Biochemist: The target is a BIG2 domain-containing protein from Vibrio: MNNLKRTTQLTTIAATIILLVGCGSGGAFEGDTNGSNNSGSNSSGSNQGTVNPEARVYEIIIDTGNKEIYSPLQYKVTGKYDDGNEQDITKLVKFEVTNNIVSFDDEGVAMPNTIGRTEVTATLNGVTSDPVTLDVVETLVCGHTTGNPLDKNLGGGIDDDSKSSASGECLKIREVLDSDDPTGPTYKWFTSSPSTALVAKLGYSIQDNSTNTGDSYATSNYEDGNNGPAGYHFASFRQDGDGAVPPSSTGSSNRDAGKDGQAYRWCQKLNTIEFAGKTGWHIPSISELNSLNKYQKTAGSMYDRFGWPATLDYHTWVSGFSKFDSIQLHDSSNPLFVTADEARYVSCVVDL

The starting minibinder is: MSKETQKKVNATMLKLMILVEKFSFKKDEGAKDLDEEEKKELKEIKKEYMENGFTQEGIIEMLKENLPEDIYPVFKKVIKE

Predicted starting complex, target first:
């Protein structure tokens, strides 16, 4: 009788413990694709520019080339003269742009004004360069500002470490050492789940159904301050959707579970926009997400210290039979199992 | 079950889930059994479950209900040792 009662208790407890198995890779190991090439060339004008007054420029080359930027960029321009000299003429040319996406200062620094694409030419004495393209792209990392010519926060810190920015039109990032990575200790970036303000900015719609498609999320989840920023809403995501690969019970072949599902597509959106200059964003494995649990022991809670939403558990891609594993960040020892149709928070992860 | 006991069981379950994940990747690469370090980890997981009121039979039933068919026998064997 005691063994039967204990077995009955375990069955009840085990009902909260469900399918364990992932044999997928939660993403590609991609090299660090750093979008912070905004250090630009600052070697301006140190070239002697003694121009023979009789020599005429005949060709102008924008050495900087085609660029994508989210911060001011120093251009460099070379003039070829008919006396055989080549001079740095960056401060002598007039920069022209096809629209108001950027403006140039007197030093040849492109100052971004808004998101978009323009063409840049440089002109001196009636000679005009071939055009180059300049794309002003949005960084959505919290604490960074696109189009602000004085924004110098890009590149250094991952985000602003501000608890209050987590509910804005931006995404929180945390750099965490995954000491248990099969390839050895690896630094990774993890995102919070996005605020509803961010997904609205990205044009997302609410689709809480098994046929969800495209840029959609499942529910707007309120945080009351216990395990997330008080009074704000965060998006949750399902692992199903139109075209989603169902979980498999056949062991190590479960790598594609949740592929094309709503949560999967959120991390793929980060890849499409090259969020934070990275590609390879994916839903974490159990061991990857557990590195946040370890990180919280020394760095402080993701929710109380850094403003991440944590009332709902966070998805993993790991599944066994018909359920996925998930982890509550507010209770680092409380794993849960969720069906593909249950909306939860998503952290996207990338190797550095 | 008390909240304290539930937390201990949840921590043990997380260790088990991570071990299963690790073995699944090794199985893809041709592994047929847990190595000695993995067996040690699983025996410690068994000990933790039993300290929190699980029987060996209860652990085996939980594994049967929750592990894929090709992984369950490997883990069952170690639990029964």
């Amino acid at each position: 009788m005691n063994n039967l009662k204990r077995t009955t208790q375990l069955t009840t407890i085990a009902a909260t413990i469900i399918l364990l198995v992932g044999c997928g890779s939660g993403g590609a190991f991609e090299g660090d694709t750093n979008g912070s090439n905004n250090s630009g060339s600052n070697s301006s004008g140190s070239n002697q520019g003694t121009v023979n007054p009789e020599a005429r420029v005949y060709e102008i080359i924008i050495d900087t080339g085609n660029k994508e930027i989210y911060s001011p960029l120093q251009y460099k321009v070379t003039g070829k003269y008919d006396d055989g000299n080549e001079q740095d003429i960056t401060k002598l040319v007039k920069f022209e742009v096809t629209n108001n996406i950027v403006s140039f200062d007197d030093e040849g620094v492109a100052m971004p004004n808004t998101i978009g694409r323009t063409e840049v030419t440089a002109t001196l004495n009636g000679v005009t360069s071939d055009p180059v393209t300049l794309d002003v792209v949005e960084t959505l990392v919290c604490g960074h500002t696109t189009g602000n010519p004085l924004d110098k926060n890009l590149g250094g810190g991952i985000d602003d470490d501000s608890k209050s920015s987590a509910s804005g039109e931006c995404l929180k990032i945390r750099e965490v050492l995954d000491s248990d990575d099969p390839t050895g200790p690896t630094y990774k970036w993890f995102t919070s789940s996005p605020s509803t303000a961010l997904v609205a900015k990205l044009g997302y719609s609410i689709q809480d159904n098994s046929t969800n498609t495209g840029d959609s999320y499942a529910t707007s989840n309120y945080e009351d301050g216990n395990n997330g920023p008080a009074g704000y809403h965060f998006a949750s995501f399902r692992q199903d959707g139109d075209g989603a690969v169902p979980p498999s019970s056949t062991g190590s072949s479960n790598r594609d579970a949740g592929k094309d599902g709503q949560a999967y597509r959120w991390c793929q959106k980060l890849n499409t926009i090259e969020f934070a200059g990275k590609t390879g964003w994916h839903i974490p494995s159990i061991s990857e997400l557990n590195s946040l649990n370890k990180y919280q022991k020394t760095a402080g809670s993701m929710y109380d210290r850094f403003g991440w939403p944590a009332t709902l558990d966070y998805h993993t891609w790991v599944s066994g039979f018909s359920k996925f594993d998930s982890i509550q960040l507010h209770d680092s020892s409380n794993p849960l199992f969720v069906t593909a149709d249950e909306a939860r928070y998503v952290s996207c992860v990338v190797d550095l | 079950m008390s909240k304290e006991t539930q937390k201990k069981v949840n921590a043990t379950m997380l260790k088990l889930m991570i071990l299963v994940e690790k073995f699944s990747f090794k199985k893809d690469e041709g592994a047929k059994d847990l190595d000695e370090e993995e067996k040690k980890e699983l025996k410690e997981i068994k000990k933790e479950y039993m300290e929190n009121g699980f029987t060996q039979e209860g652990i085996i039933e939980m594994l049967k209900e929750n592990l894929p068919e090709d992984i369950y026998p490997v883990f069952k064997k170690v639990i029964k040792e």

Structural biologist: Every structure here is computed rather than measured, as is every gain, loss or lack of change in binding.

Biochemist: What does I18T do in the binder's first helix?

Structural biologist: It is predicted to weaken binding greatly. Isoleucine rests against target I286, S287 and N290, whereas the threonine variant cannot be placed reliably. A smaller, more polar side chain probably covers this patch poorly.

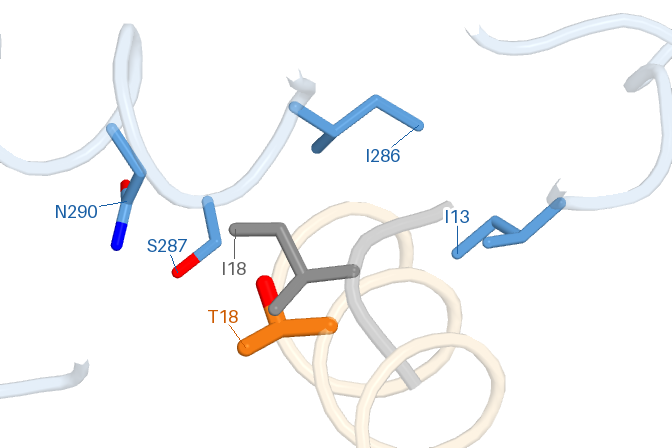
I18T, with the old side chain gray, the new one orange and target residues, including I286, S287 and N290, blue. Only one of the repeated predictions is pictured each time, with dashes for its possible hydrogen bonds; the text follows the consensus of the predictions, so the two can differ.

Biochemist: And L14A, one turn earlier?

Structural biologist: Predicted binding falls sharply. Leucine touches target N290 and P335, and with alanine no dependable arrangement emerges. A methyl group is likely too small to fill that space.

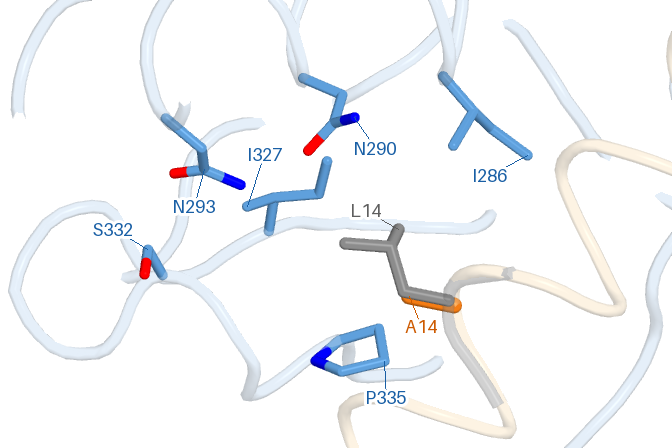
L14A overlaid on the parent's pose, near target I286, N290 and P335.

Biochemist: What about A11V in the same helix?

Structural biologist: This swap is predicted to weaken binding severely. Alanine only grazes target S333, yet the valine variant has no trustworthy pose. The contacts don't explain this, though valine's lower preference for helices might contribute.

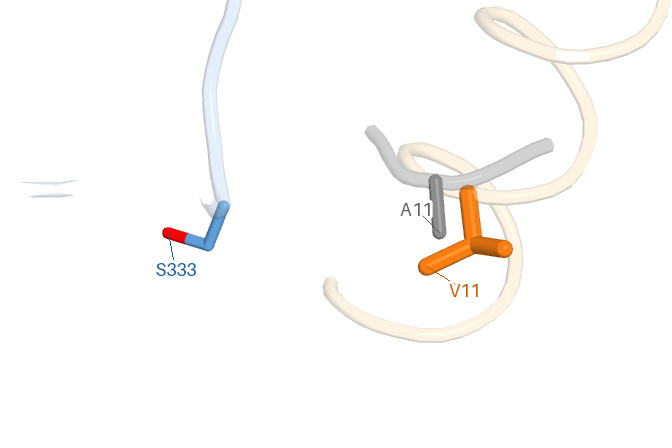
A11V beside target S333.

Biochemist: How does nearby M13K fare?

Structural biologist: It is predicted to strengthen binding, and it joins the parent sequence. Like methionine, lysine lies against target P335 and F337, but it adds a hydrogen bond to the P335 backbone. The binder also shifts, and its E69 gains a backbone-to-backbone hydrogen bond with target S249. Either addition could help.

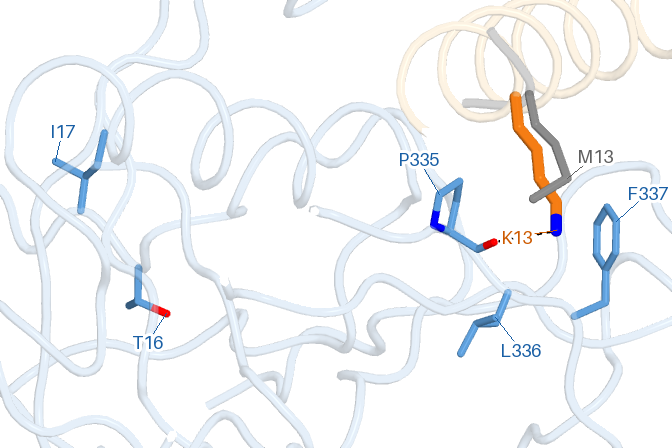
M13K with target P335, L336 and F337.

Biochemist: Further along that helix, what comes of E21L?

Structural biologist: A large loss of binding is predicted. Glutamate touches target S285 and I286 and hydrogen-bonds to the backbone of I286 and S287. Leucine's side chain cannot form those bonds, which may be why the variant's placement is uncertain.

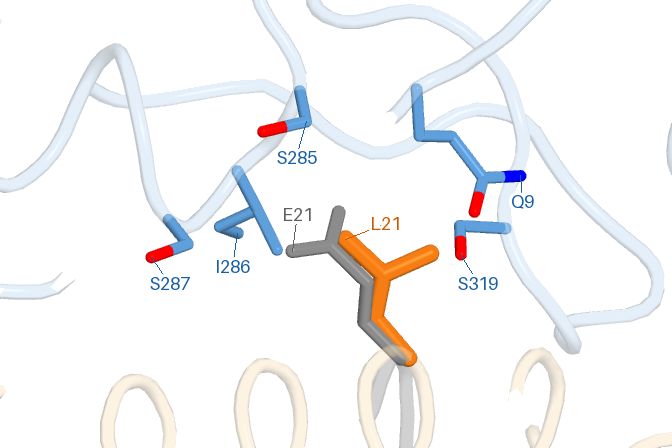
E21L overlaid on the parent's pose, near target S285, I286 and S287.

Biochemist: And M17I, in the middle of the helix?

Structural biologist: It is predicted to weaken binding substantially. Methionine spans target I286, F321, D325, P335 and F337, while isoleucine keeps only I286 and P335. The pose moves, and binder N66 loses target F337. A shorter, branched chain seems unable to reach across this patch.

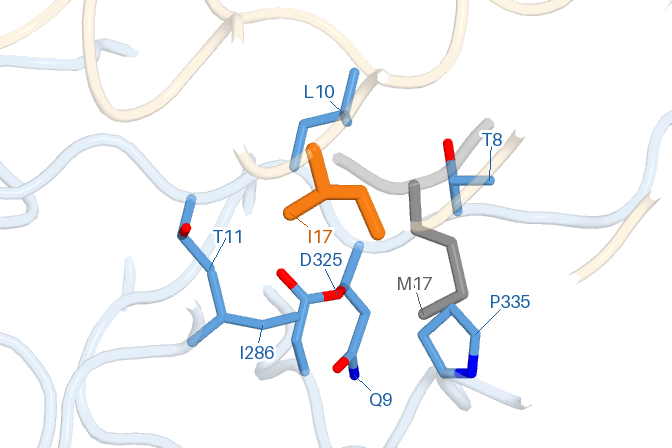
M17I with target I286, D325 and P335.

Biochemist: What does P68L do in the loop after the binder's third helix?

Structural biologist: It is predicted to strengthen binding greatly, so the parent sequence now carries M13K+P68L. Leucine retains proline's contacts with target G320 and F321, reaches S249 and S253, and forms a backbone-to-backbone hydrogen bond with G320. Proline lacks a backbone NH, so the gain plausibly reflects a new donor as well as broader packing.

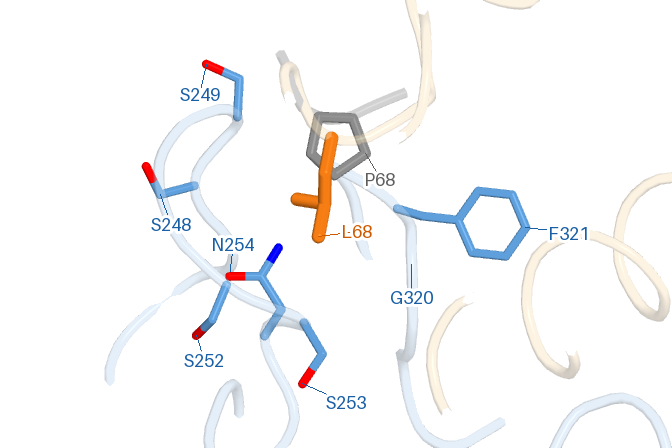
P68L among target S249, S253, G320 and F321.

Biochemist: Back in the first helix, what about E21I?

Structural biologist: Modelled binding is far weaker, and no reliable complex appears. Like leucine, isoleucine cannot replace glutamate's hydrogen bonds to the backbone of target I286 and S287, suggesting that hydrophobic contact is not enough here.

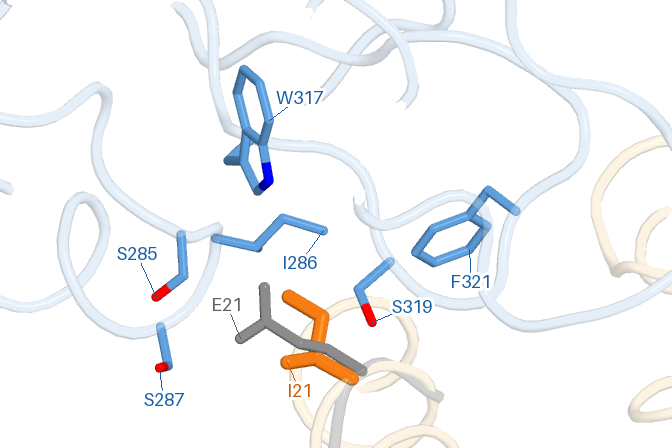
E21I overlaid on the parent's pose, near target S285, I286 and S287.

Biochemist: How does L14I compare with the parent sequence?

Structural biologist: Predicted binding is essentially unchanged, so leucine stays. In the current pose it touches target I327 and P335. Isoleucine touches N290 and P335 instead, while binder E21 loses target S285. Given the alanine result, hydrophobic bulk appears to matter more than exact shape.

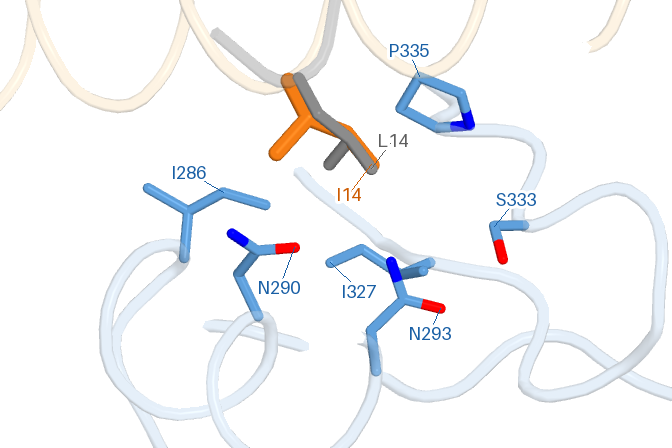
L14I with target N290, I327 and P335.

Biochemist: And V20I, also in the first helix?

Structural biologist: The predicted effect is neutral, and valine is retained. Both side chains sit against target G320 and F321, so the extra carbon finds no new partner. Binder D28 gains packing against target R255, without evident benefit.

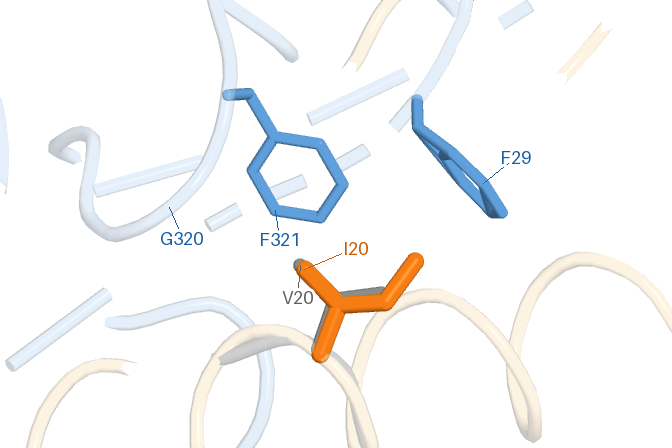
V20I near target G320 and F321, with the parent overlaid on the variant's pose.

Biochemist: What happens with M17Q?

Structural biologist: It is predicted to weaken binding. Glutamine keeps target I286, F321 and P335 and hydrogen-bonds to D325, but loses F337. Binder D70 also picks up target G251. Glutamine's length may explain why it costs less than isoleucine, while its polar amide probably suits this largely hydrophobic patch less than methionine does.

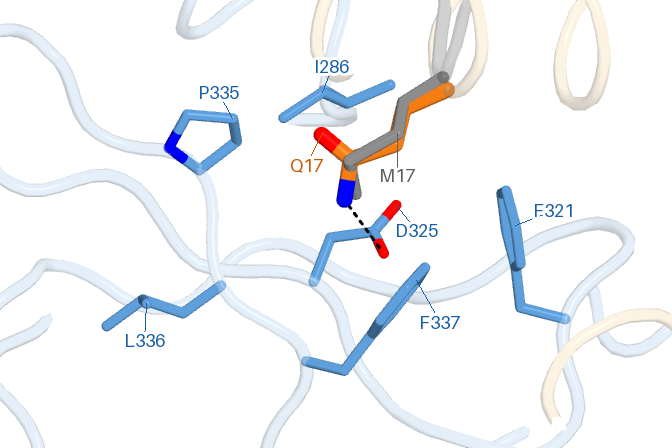
M17Q among target I286, F321, D325, P335 and F337.

Biochemist: One turn further on, how does E21R fare?

Structural biologist: Arginine there is predicted to weaken binding greatly. The variant cannot be positioned with confidence, whereas glutamate lies against target S285 and I286 and hydrogen-bonds to the backbone of I286 and S287. Together with the leucine and isoleucine results, this suggests that the site needs a side chain able to accept hydrogen bonds from backbone NH groups, which none of the three replacements offers.

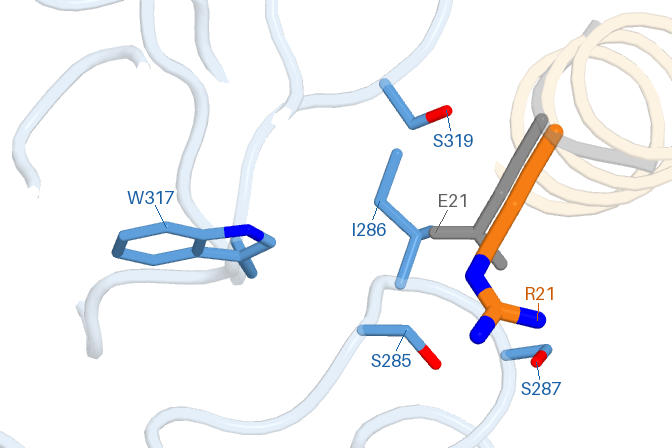
E21R overlaid on the parent's pose, near target S285, I286 and S287.

Biochemist: What about N66R in the third helix?

Structural biologist: Binding is expected to weaken. Arginine preserves the backbone's hydrogen bonds with target S322 and the contact with F337, but trades a hydrogen bond to K323 for a salt bridge with D325. Meanwhile, binder K13 and M17 lose target F337, and binder I18 loses target I286. The larger residue may disturb more than its salt bridge repays.

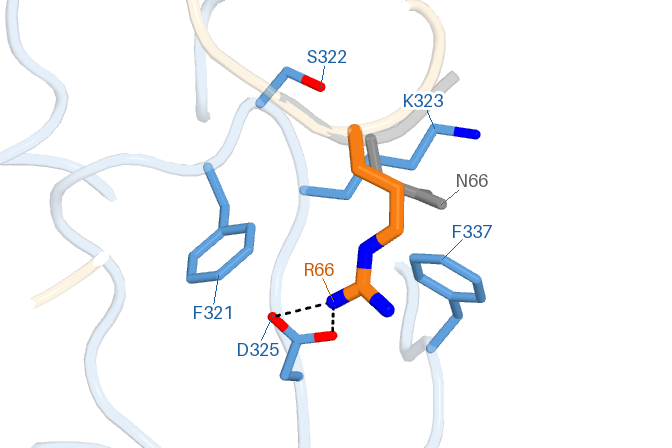
N66R with target S322, K323, D325 and F337.

Biochemist: And next door, E65W?

Structural biologist: That swap is predicted to weaken binding sharply. Glutamate forms a salt bridge with target K323, and its backbone hydrogen-bonds to S322. Tryptophan merely leans on K323. Binder I18 and E21 also lose target I286 and S285, respectively. Aromatic bulk seems a poor substitute for the charge pairing.

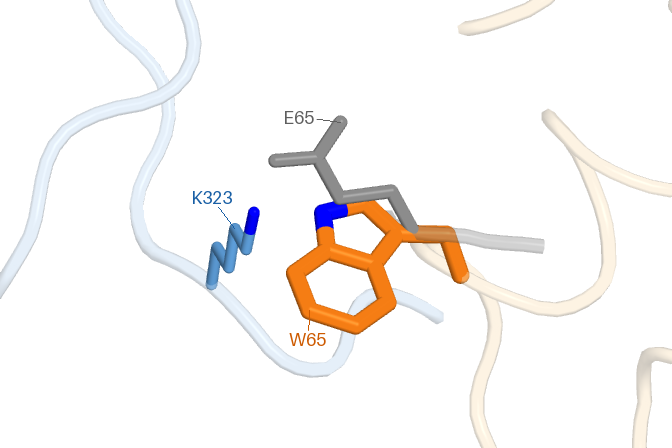
E65W beside target K323.

Biochemist: What does L68Y do in the loop?

Structural biologist: Predicted binding declines. Tyrosine keeps the backbone bond with target G320 and adds S248, N254 and S322, while losing S253. Again, binder I18 loses target I286 and binder E21 loses target S285. Accommodating the ring may compromise the first helix's fit.

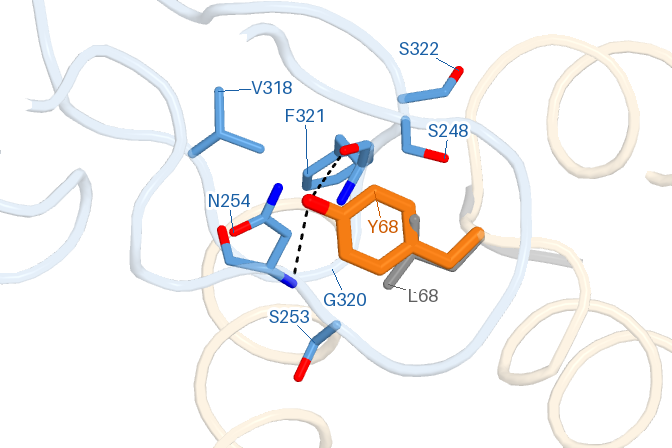
L68Y among target S248, N254, G320, F321 and S322.

Biochemist: How about K13V in the first helix?

Structural biologist: It is predicted to weaken binding. Valine touches target V21 and P335, but gives up F337 and the hydrogen bond to the P335 backbone. Added packing between binder D28 and target R255 apparently does not compensate. Lysine's reach and polar tip may both matter.

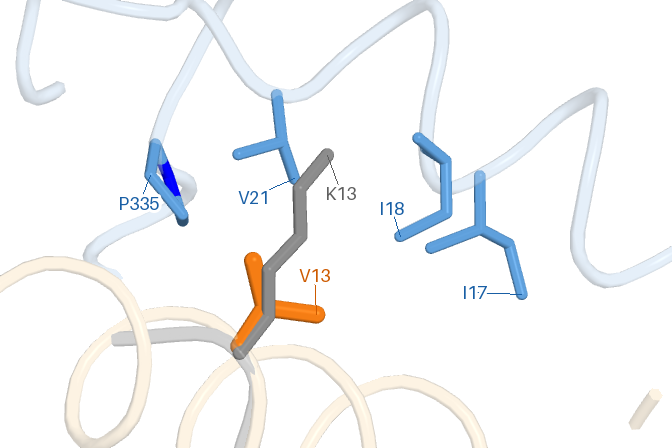
K13V near target V21 and P335, with the parent overlaid on the variant's pose.

Biochemist: Which design comes out best overall?

Structural biologist: The one carrying M13K+P68L, which is predicted to bind far more strongly than the start: MSKETQKKVNATKLKLMILVEKFSFKKDEGAKDLDEEEKKELKEIKKEYMENGFTQEGIIEMLKENLLEDIYPVFKKVIKE

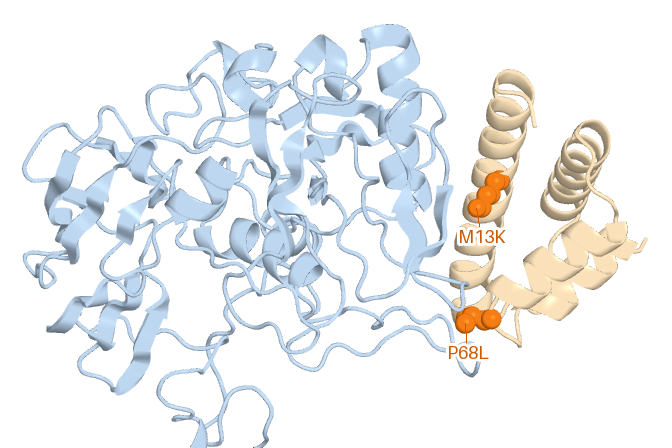
The whole complex, with the target pale blue, the binder pale orange and the M13K+P68L side chains as orange spheres.

Biochemist: What does this target want from a binder?

Structural biologist: The predictions favor a first helix with a hydrophobic face flanked by polar anchors. Long, flexible binder M17 spans target I286, F321, P335 and F337. It is supported by isoleucine at binder position 18, leucine or isoleucine at 14, and valine or isoleucine at 20. Binder K13 and E21 hydrogen-bond to the target backbone, while binder D28 pairs with target R255, although no swap tests that position.

On the binder's third helix and following loop, they favor acidic E65 and compact, polar N66 against target S322 and K323. Leucine at binder position 68 offers moderate bulk and a backbone able to bond with target G320.

Within the binder, they disfavor alanine at 14, threonine at 18, valine at 11 or 13, isoleucine or glutamine at 17, and hydrophobic or positive residues at 21. The same goes for tryptophan at 65, arginine at 66, and proline or tyrosine at 68. New local contacts seem to offer little when they cost established ones elsewhere.